# Reading a minibinder interface, mutation by mutation

The starting design is a helical minibinder of 64 residues, and its target is an arsenate reductase from Bacillota. Every structure and every effect on binding described here is predicted by computation, with nothing measured in a laboratory.

Target sequence: MKPEVTFFTYPTCTSCKKAKQLLDEKPVEVHERRFFKEKPTPEEVRWLAARLPGGVRDLLSTRSRRYKELGLAERELTDDELVELLAAEPGLWRRPVVVRGDQVVVGYDPASLEELLRVGE

Starting binder sequence: SGDEEDVKEAVKELVELLKKGDYKTARDMLDMVGEQDNPAARIAYRIMEKIYKKYMKLYKLKNQ

Computed backbone of the complex, before any changes:
């Protein structure tokens, strides 16, 4: 049975398309998760955050229009508040997010993605 | 041709959100697509923006 990879993505995302090309080169089964069609739950956000060095803040795109509109740079938000915000606001996410087992890669990072996708040496 | 499929998928997702009445998520998606700097996103945004504005105009008239 091929290893399974969850690929959080949305249409027209250039970084996501580059990541998809790497995924397609490997003998893995890809399950696409569309951010806007099936919003991550707070529980899923916490699960991802627990596996990232910077926690929930590693999921947050500080360059997005939505981040600026909400004035998030001027607010002191707890991790719990950020979890709820990310679950409610797909536009705030860094993308893509690729998950295999307990490994999580955020953004298009070819070296990290190649390591995550390594299938048995 | 992969760009054409990206545009179609983005438009389809927006329309599905609008038909469900999830206007907040639809607006969030529109804004996110508009932030992307690539040809498929630019085409998708133009189409999506027109559809979104049409739905919101009808929604506002219905709720006055």
């Amino acid at each position: 049975m091929k290893p399974e990879v969850t690929f959080f993505t949305y249409p027209t995302c250039t970084s996501c398309k580059k990541a998809k090309q790497l995924l397609d080169e490997k003998p893995v089964e890809v399950h696409e998760r569309r951010f806007f069609k099936e919003k991550p739950t707070p529980e899923e956000v916490r699960w991802l955050a627990a596996r990232l060095p910077g926690g929930v803040r590693d999921l947050l795109s500080t360059r997005s229009r939505r981040y600026k509109e909400l004035g998030l740079a001027e607010r002191e938000l707890t991790d719990d508040e950020l979890v709820e915000l990310l679950a409610a606001e797909p536009g705030l996410w860094r993308r893509p997010v690729v998950v295999r087992g307990d490994q999580v890669v955020v953004g298009y990072d070819p070296a990290s993605l190649e390591e995550l996708l390594r299938v048995g040496e | 041709s992969g760009d054409e499929e990206d545009v179609k998928e983005a438009v389809k997702e927006l329309v599905e959100l609008l038909k469900k009445g999830d206007y907040k998520t639809a607006r969030d998606m529109l804004d996110m697509v508009g932030e992307q700097d690539n040809p498929a996103a630019r085409i998708a945004y133009r189409i999506m923006e027109k559809i979104y504005k049409k739905y919101m105009k009808l929604y506002k008239l219905k709720n006055q």

The binder meets the target with two helices and a loop. On helix 1, D3 and D6 form salt bridges with target K17, while E9 and E13 pair with target R34. Helix 2 lays T25, M29 and M32 against target F36, and its D31 pairs with target R65. In the following loop, Q36 and N38 hydrogen bond to the target loop running from Y10 to T14.

Each variant adds one mutation to the baseline, the best design so far, and is compared with it. Mutations always refer to the binder.

## 1. M32A

M32, on helix 2, rests against target Y10 and F36. What happens when it shrinks to alanine?

Prediction: M32A strengthens binding and becomes part of the baseline. Alanine still touches both rings, while binder V33 gains contact with target Y10 and binder Q36 with target C13 and T14. A few contacts elsewhere lapse. The smaller side chain probably lets this end of the helix settle closer.

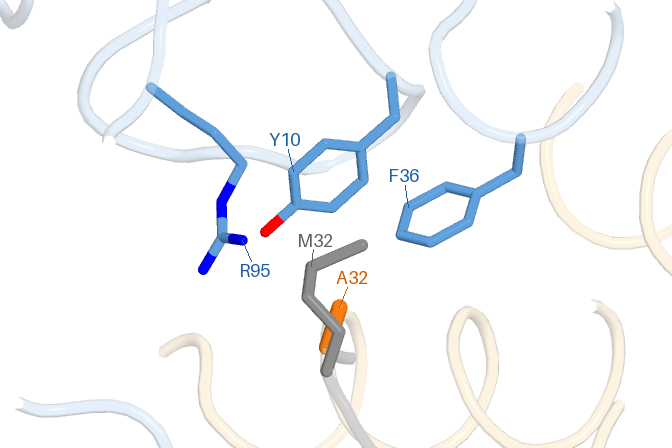
M32A beside target Y10, F36 and R95, with the old side chain in gray, the new one in orange and target residues in blue. These views use one predicted model apiece and draw its polar contacts as dashes; the text goes by what most predictions agree on, which may be fewer bonds.

## 2. E13F

On helix 1, E13 touches target P11 and forms a salt bridge with target R34. How does a phenylalanine fare here?

Prediction: Binding is expected to weaken sharply, so E13 stays. The ring contacts target P11, R34 and K37 but cannot form the salt bridge. Nonpolar contact seems a poor substitute for a negative charge beside these basic residues.

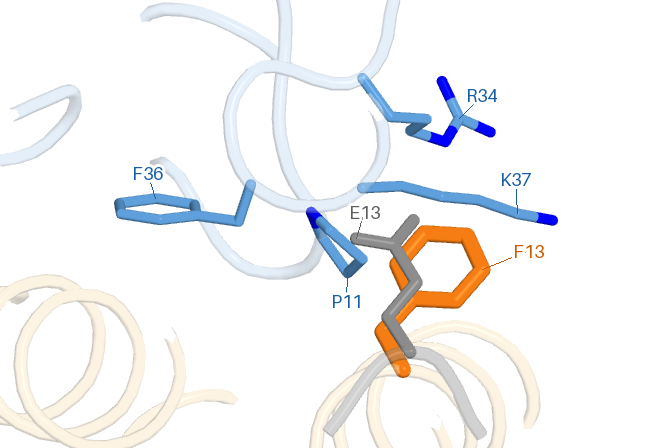
E13F with target P11, R34, F36 and K37.

## 3. T25K

T25, on helix 2, lies against target F36 and hydrogen bonds to target K39. What does a long, positive lysine do in its place?

Prediction: The variant is predicted to weaken binding greatly and is dropped. Lysine touches target K39 but loses both the hydrogen bond and the F36 contact. Those losses are the likely cause, perhaps compounded by bringing two lysines together.

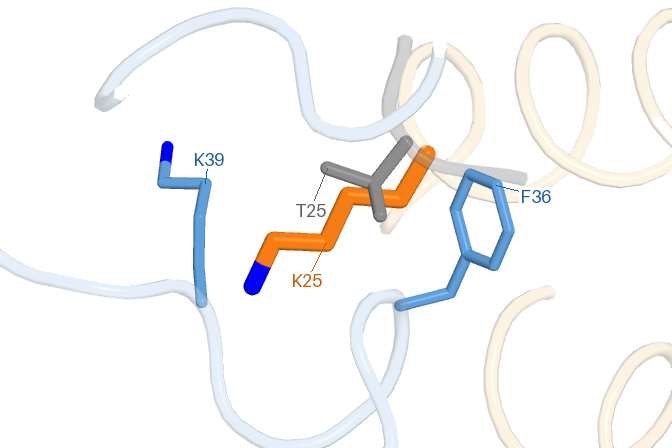
T25K with target F36 and K39.

## 4. A10Y

The methyl group of A10, on helix 1, meets target P11. What follows if it grows into a tyrosine?

Prediction: A10Y severely weakens binding, and alanine remains. The variant has no reliable modelled placement on the target, so its contacts cannot be read. One plausible inference is that the ring does not fit where the helix passes the proline.

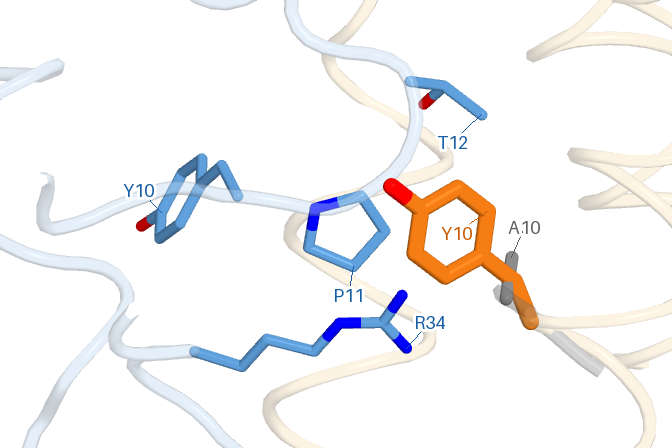
A10Y with target Y10, P11, T12 and R34.

## 5. E13Y

Binder E13 touches target P11 and pairs with target R34. How does tyrosine, a ring bearing a hydroxyl, compare?

Prediction: A large weakening of binding is computed, and the baseline stands. Tyrosine contacts target P11, R34 and K37 and even hydrogen bonds to R34. A neutral hydrogen bond apparently cannot replace the salt bridge, at least when it comes on a bulky ring.

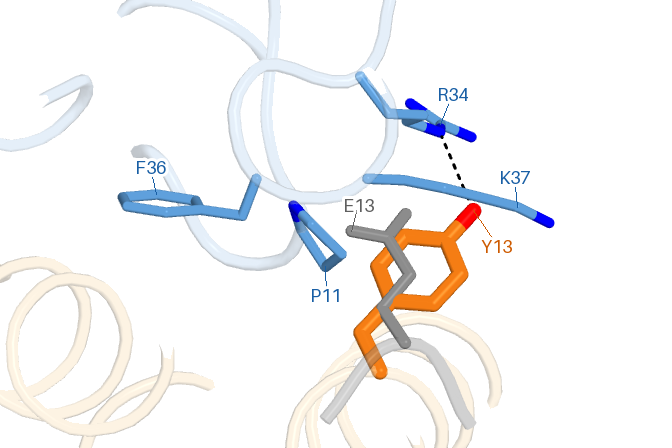
E13Y with target P11, R34, F36 and K37.

## 6. A32G

Binder A32 touches target Y10 and F36. What if its side chain is removed altogether?

Prediction: Glycine weakens binding, so alanine is retained. A backbone hydrogen bond to target Y10 appears, but side-chain contact with both rings is gone, and glycine also tends to destabilize helices. Together with M32A, this suggests that the site suits a small group that still fills the gap.

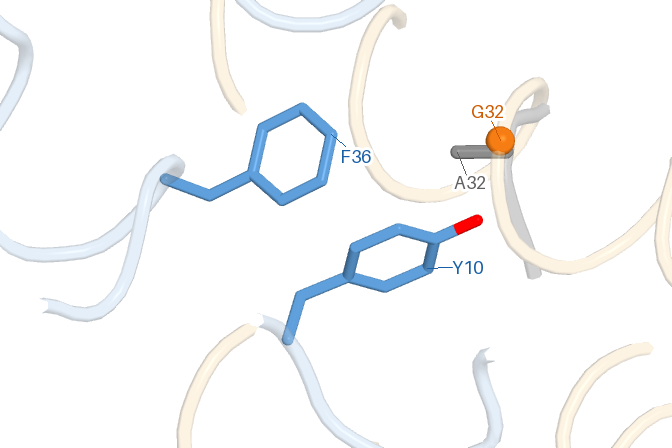
A32G with target Y10 and F36.

## 7. N38L

In the binder loop, N38 hydrogen bonds to target T14 and to the backbone of target T12. Can leucine, similar in size but nonpolar, do its job?

Prediction: N38L is expected to weaken binding and is set aside. Leucine leans on target T14 but makes neither hydrogen bond. This spot seems to need a polar partner as well as the right size.

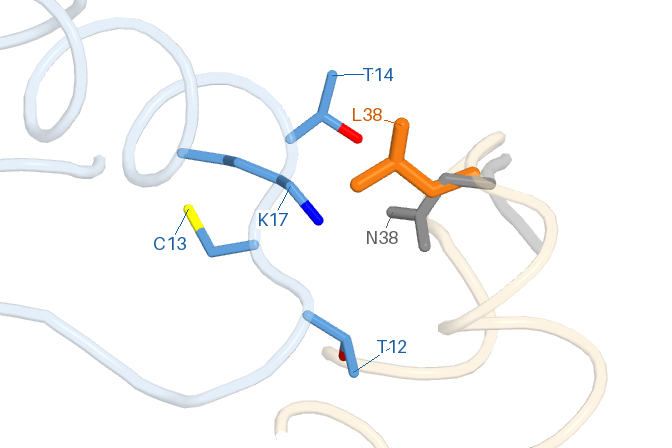
N38L with target T12, C13, T14 and K17.

## 8. D37P

D37, in the same loop, only grazes target T14. What is the effect of a rigid proline?

Prediction: Binding is essentially unchanged, and the baseline keeps D37. Proline has the same marginal contact with target T14. The loop appears to accept the constraint without profiting from it.

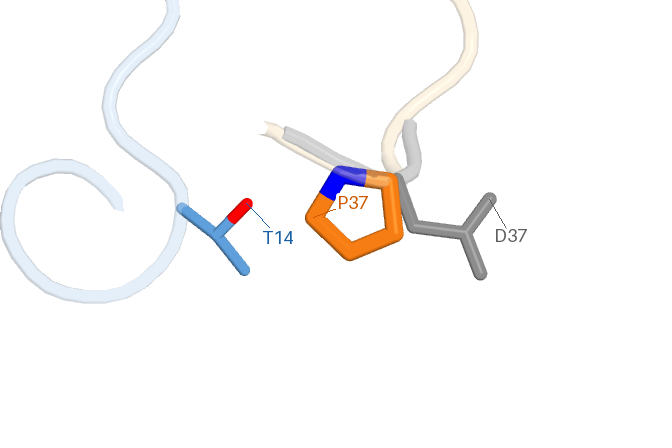
D37P with target T14.

## 9. L17Q

L17, on helix 1, makes only faint contact with target F36. What does a polar glutamine bring?

Prediction: The mutation weakens binding and is not carried forward. Glutamine adds a hydrogen bond to the backbone of target F36, while binder K24 moves near the like-charged target R66. These contacts do not clearly explain the loss. Leucine may help hold the binder's own helices together.

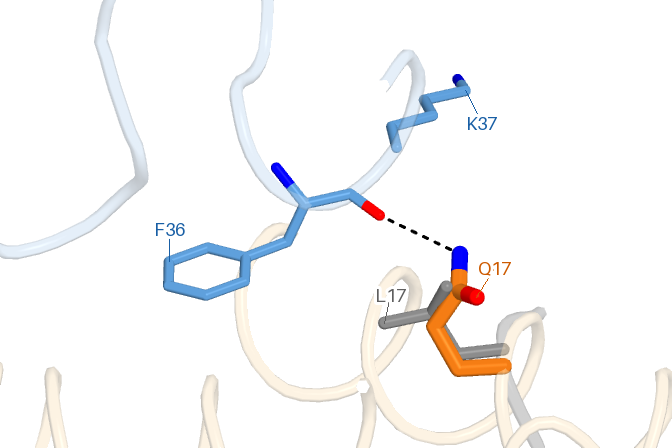
L17Q with target F36 and K37.

## 10. R27E

R27, on helix 2, sits close to another positive residue, target R65. What comes of reversing its charge?

Prediction: Binding stays about level, so R27 remains. Glutamate removes that like-charge pairing but finds no lasting partner, and binder K24 now approaches target R66. The repulsion may have been minor, or it may simply have been traded for another.

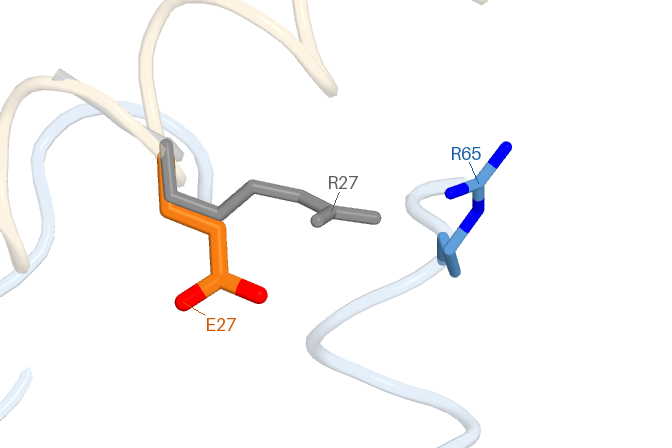
R27E with target R65.

## 11. E13D

Binder E13 reaches target P11 and holds a salt bridge with target R34. How does the shorter aspartate perform?

Prediction: E13D leaves binding much as it was and is not adopted. Aspartate keeps the R34 salt bridge and touches target K37, which also pairs with binder E16. Binder positions 10 and 13 both lose contact with target P11. Charge seems to matter more here than exact length.

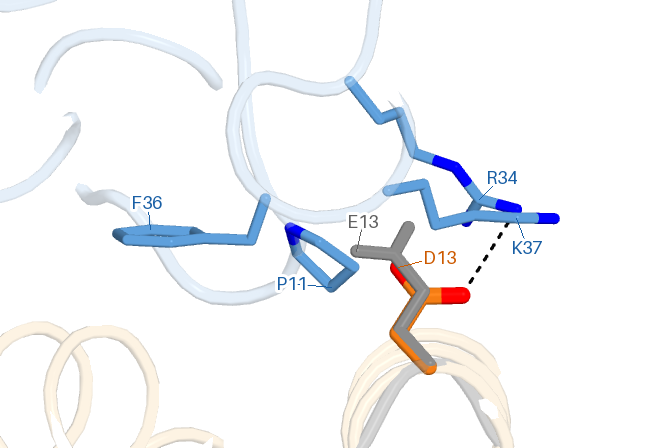
E13D with target P11, R34, F36 and K37.

## 12. T25F

Binder T25 contacts target F36 and hydrogen bonds to target K39. What happens with an aromatic side chain here?

Prediction: Much weaker binding is expected, and threonine stays. Phenylalanine lies against target K39 and P90, giving up the hydrogen bond and the F36 contact just as lysine does. Since this replacement is neutral, charge alone cannot explain both results. The site probably favors a compact hydrogen-bonding residue.

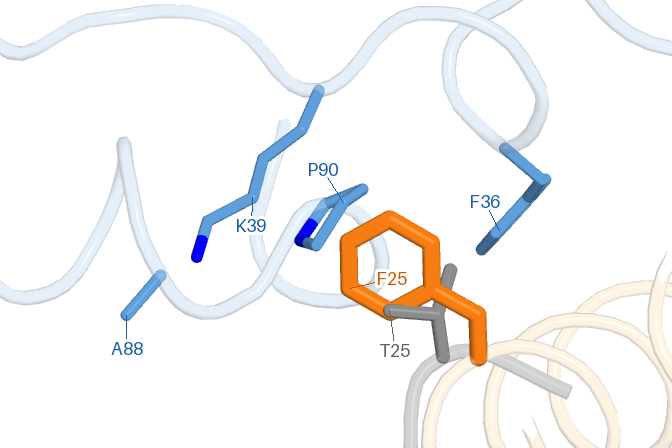
T25F with target F36, K39, A88 and P90.

## 13. A41S

A41, on helix 3, just brushes target T12. Does adding a hydroxyl make a difference?

Prediction: There is no appreciable effect on binding, and A41 is kept. Serine remains at the fringe of target T12, apparently without a hydrogen-bond partner there. Binder E35 regains contact with the side of target R65, to no evident benefit.

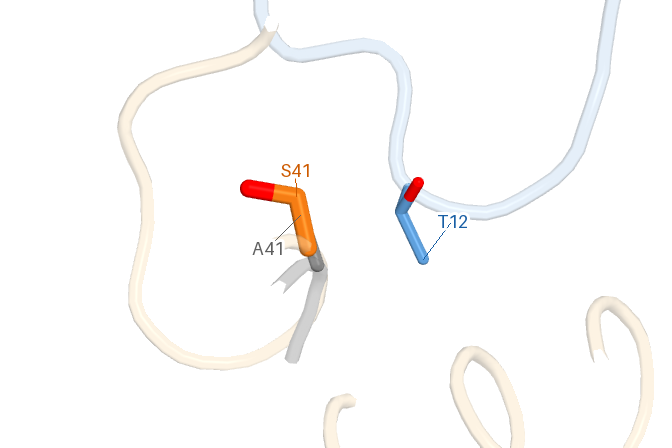
A41S with target T12.

## 14. E13H

Binder E13 lies against target P11 and pairs its charge with target R34. What about histidine, a smaller and more polar ring?

Prediction: Histidine weakens binding, though less than the larger rings, and E13 stays. It touches target P11, R34 and K37 without a salt bridge. Every replacement that removes the acid here does worse, which points to the charge pair, with bulk perhaps adding to the cost.

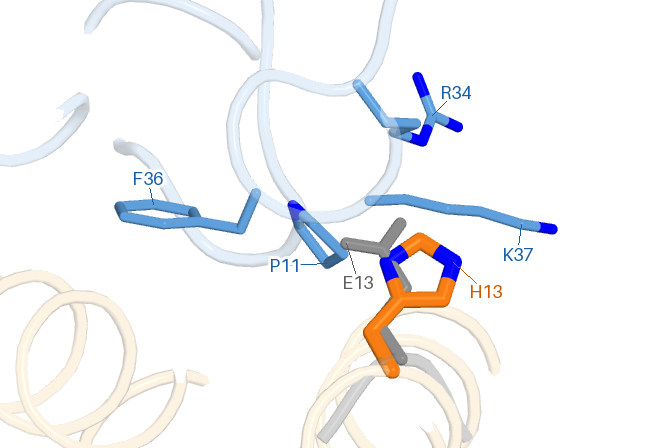
E13H with target P11, R34, F36 and K37.

## 15. V33T

V33, on helix 2, rests against target Y10. How does threonine, alike in shape but polar, behave?

Prediction: V33T makes little difference to binding, and valine is retained. Threonine loses the Y10 contact and only skims target T12, while binder D6 slips away from T12. Those contacts appear to contribute little.

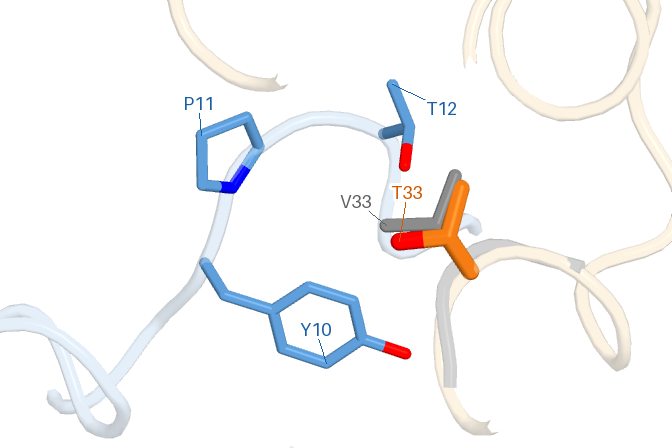
V33T with target Y10, P11 and T12.

## 16. D37S

Binder D37 has only a glancing contact with target T14. What changes when a small, neutral serine replaces it?

Prediction: Binding holds roughly steady, as does the baseline. Serine has no persistent contact with the target. Since proline is tolerated too, this side chain probably plays little part in recognition.

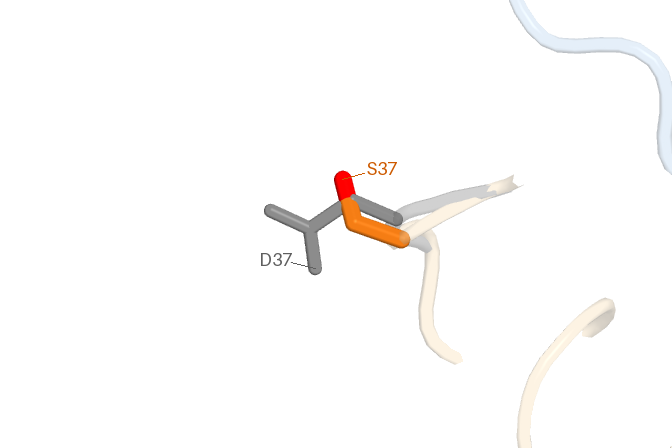
D37S, with no target residue near enough to be drawn.

## 17. Q36D

In the baseline, loop residue Q36 hydrogen bonds to target Y10 and T14 and touches target C13. What does a shorter, negatively charged aspartate do here?

Prediction: Q36D strengthens binding and joins M32A in the baseline. Aspartate rests against target Y10 and T12 and hydrogen bonds to both, leaving C13 and T14. Binder A41 closes onto T12 as binder D6 lets go of it. A short hydrogen-bond acceptor likely fits these hydroxyls more snugly, though the roles of length and charge cannot be separated.

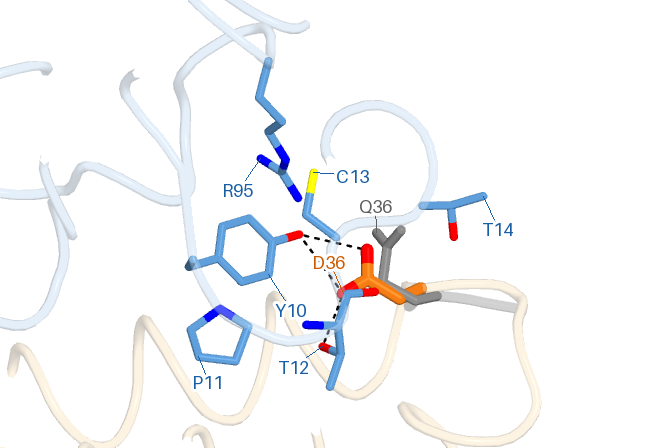
Q36D with target Y10, P11, T12, C13, T14 and R95.

## 18. K24R

K24, on helix 2, touches target E89. How does arginine, with the same charge in a broader group, compare?

Prediction: Binding is about the same, so lysine stays. Arginine touches target E89 but also presses against the like-charged target R66. Binder E35 gains a salt bridge with target R95, while binder D28 loses a hydrogen bond to the backbone of target G91. Gains and losses plausibly cancel.

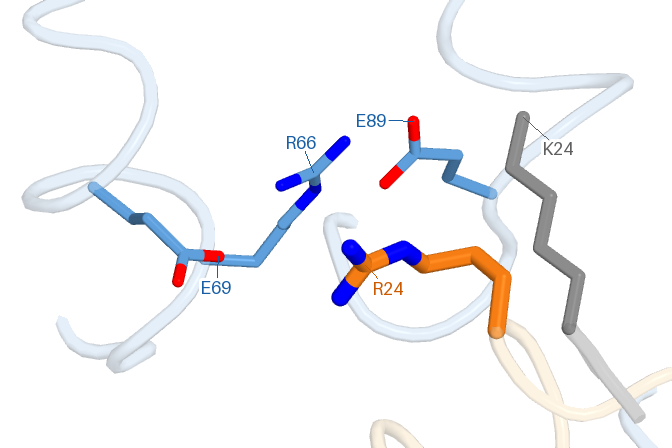
K24R with target R66, E69 and E89.

## What this target wants from a binder

The best design carries M32A and Q36D. It is predicted to bind far more strongly than the starting design, and its interface is modelled with confidence.

Final binder sequence: SGDEEDVKEAVKELVELLKKGDYKTARDMLDAVGEDDNPAARIAYRIMEKIYKKYMKLYKLKNQ

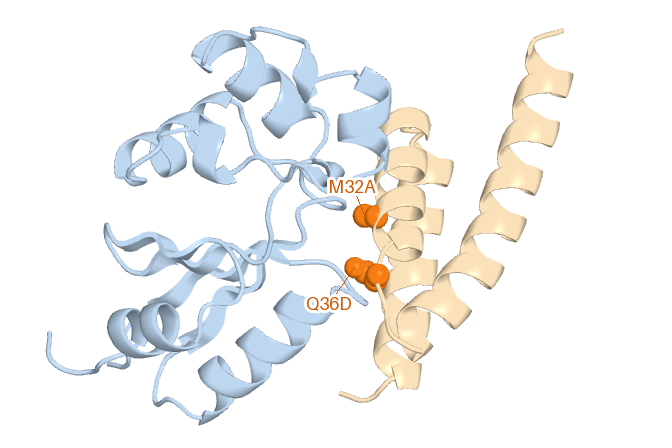
The whole final complex, with the target in pale blue, the binder in pale orange and the side chains changed by M32A and Q36D as orange spheres.

The predictions favor small side chains where the binder's helices pass close to the target: alanine at position 32 against target Y10 and F36, and alanine at position 10 against target P11. They also favor compact polar residues with matching partners. Binder T25 hydrogen bonds to target K39, D36 to target Y10 and T12, and N38 to target T12 and T14.

Position 13 is best served by an acid, either glutamate or aspartate, facing target R34. Other salt bridges persist in the final model, from binder D3 and D6 to target K17, E9 to target R34 and D31 to target R65, but no variant tests them directly. Binder positions 24, 27, 33, 37 and 41 tolerate the replacements tried, without a predicted gain.

The predictions argue against rings at binder positions 10, 13 and 25, lysine at 25, glycine at 32, leucine at 38 and glutamine in place of L17. Adding contacts is not enough in these models, which favor side chains that fit the available space and preserve the key charge pair and hydrogen bonds.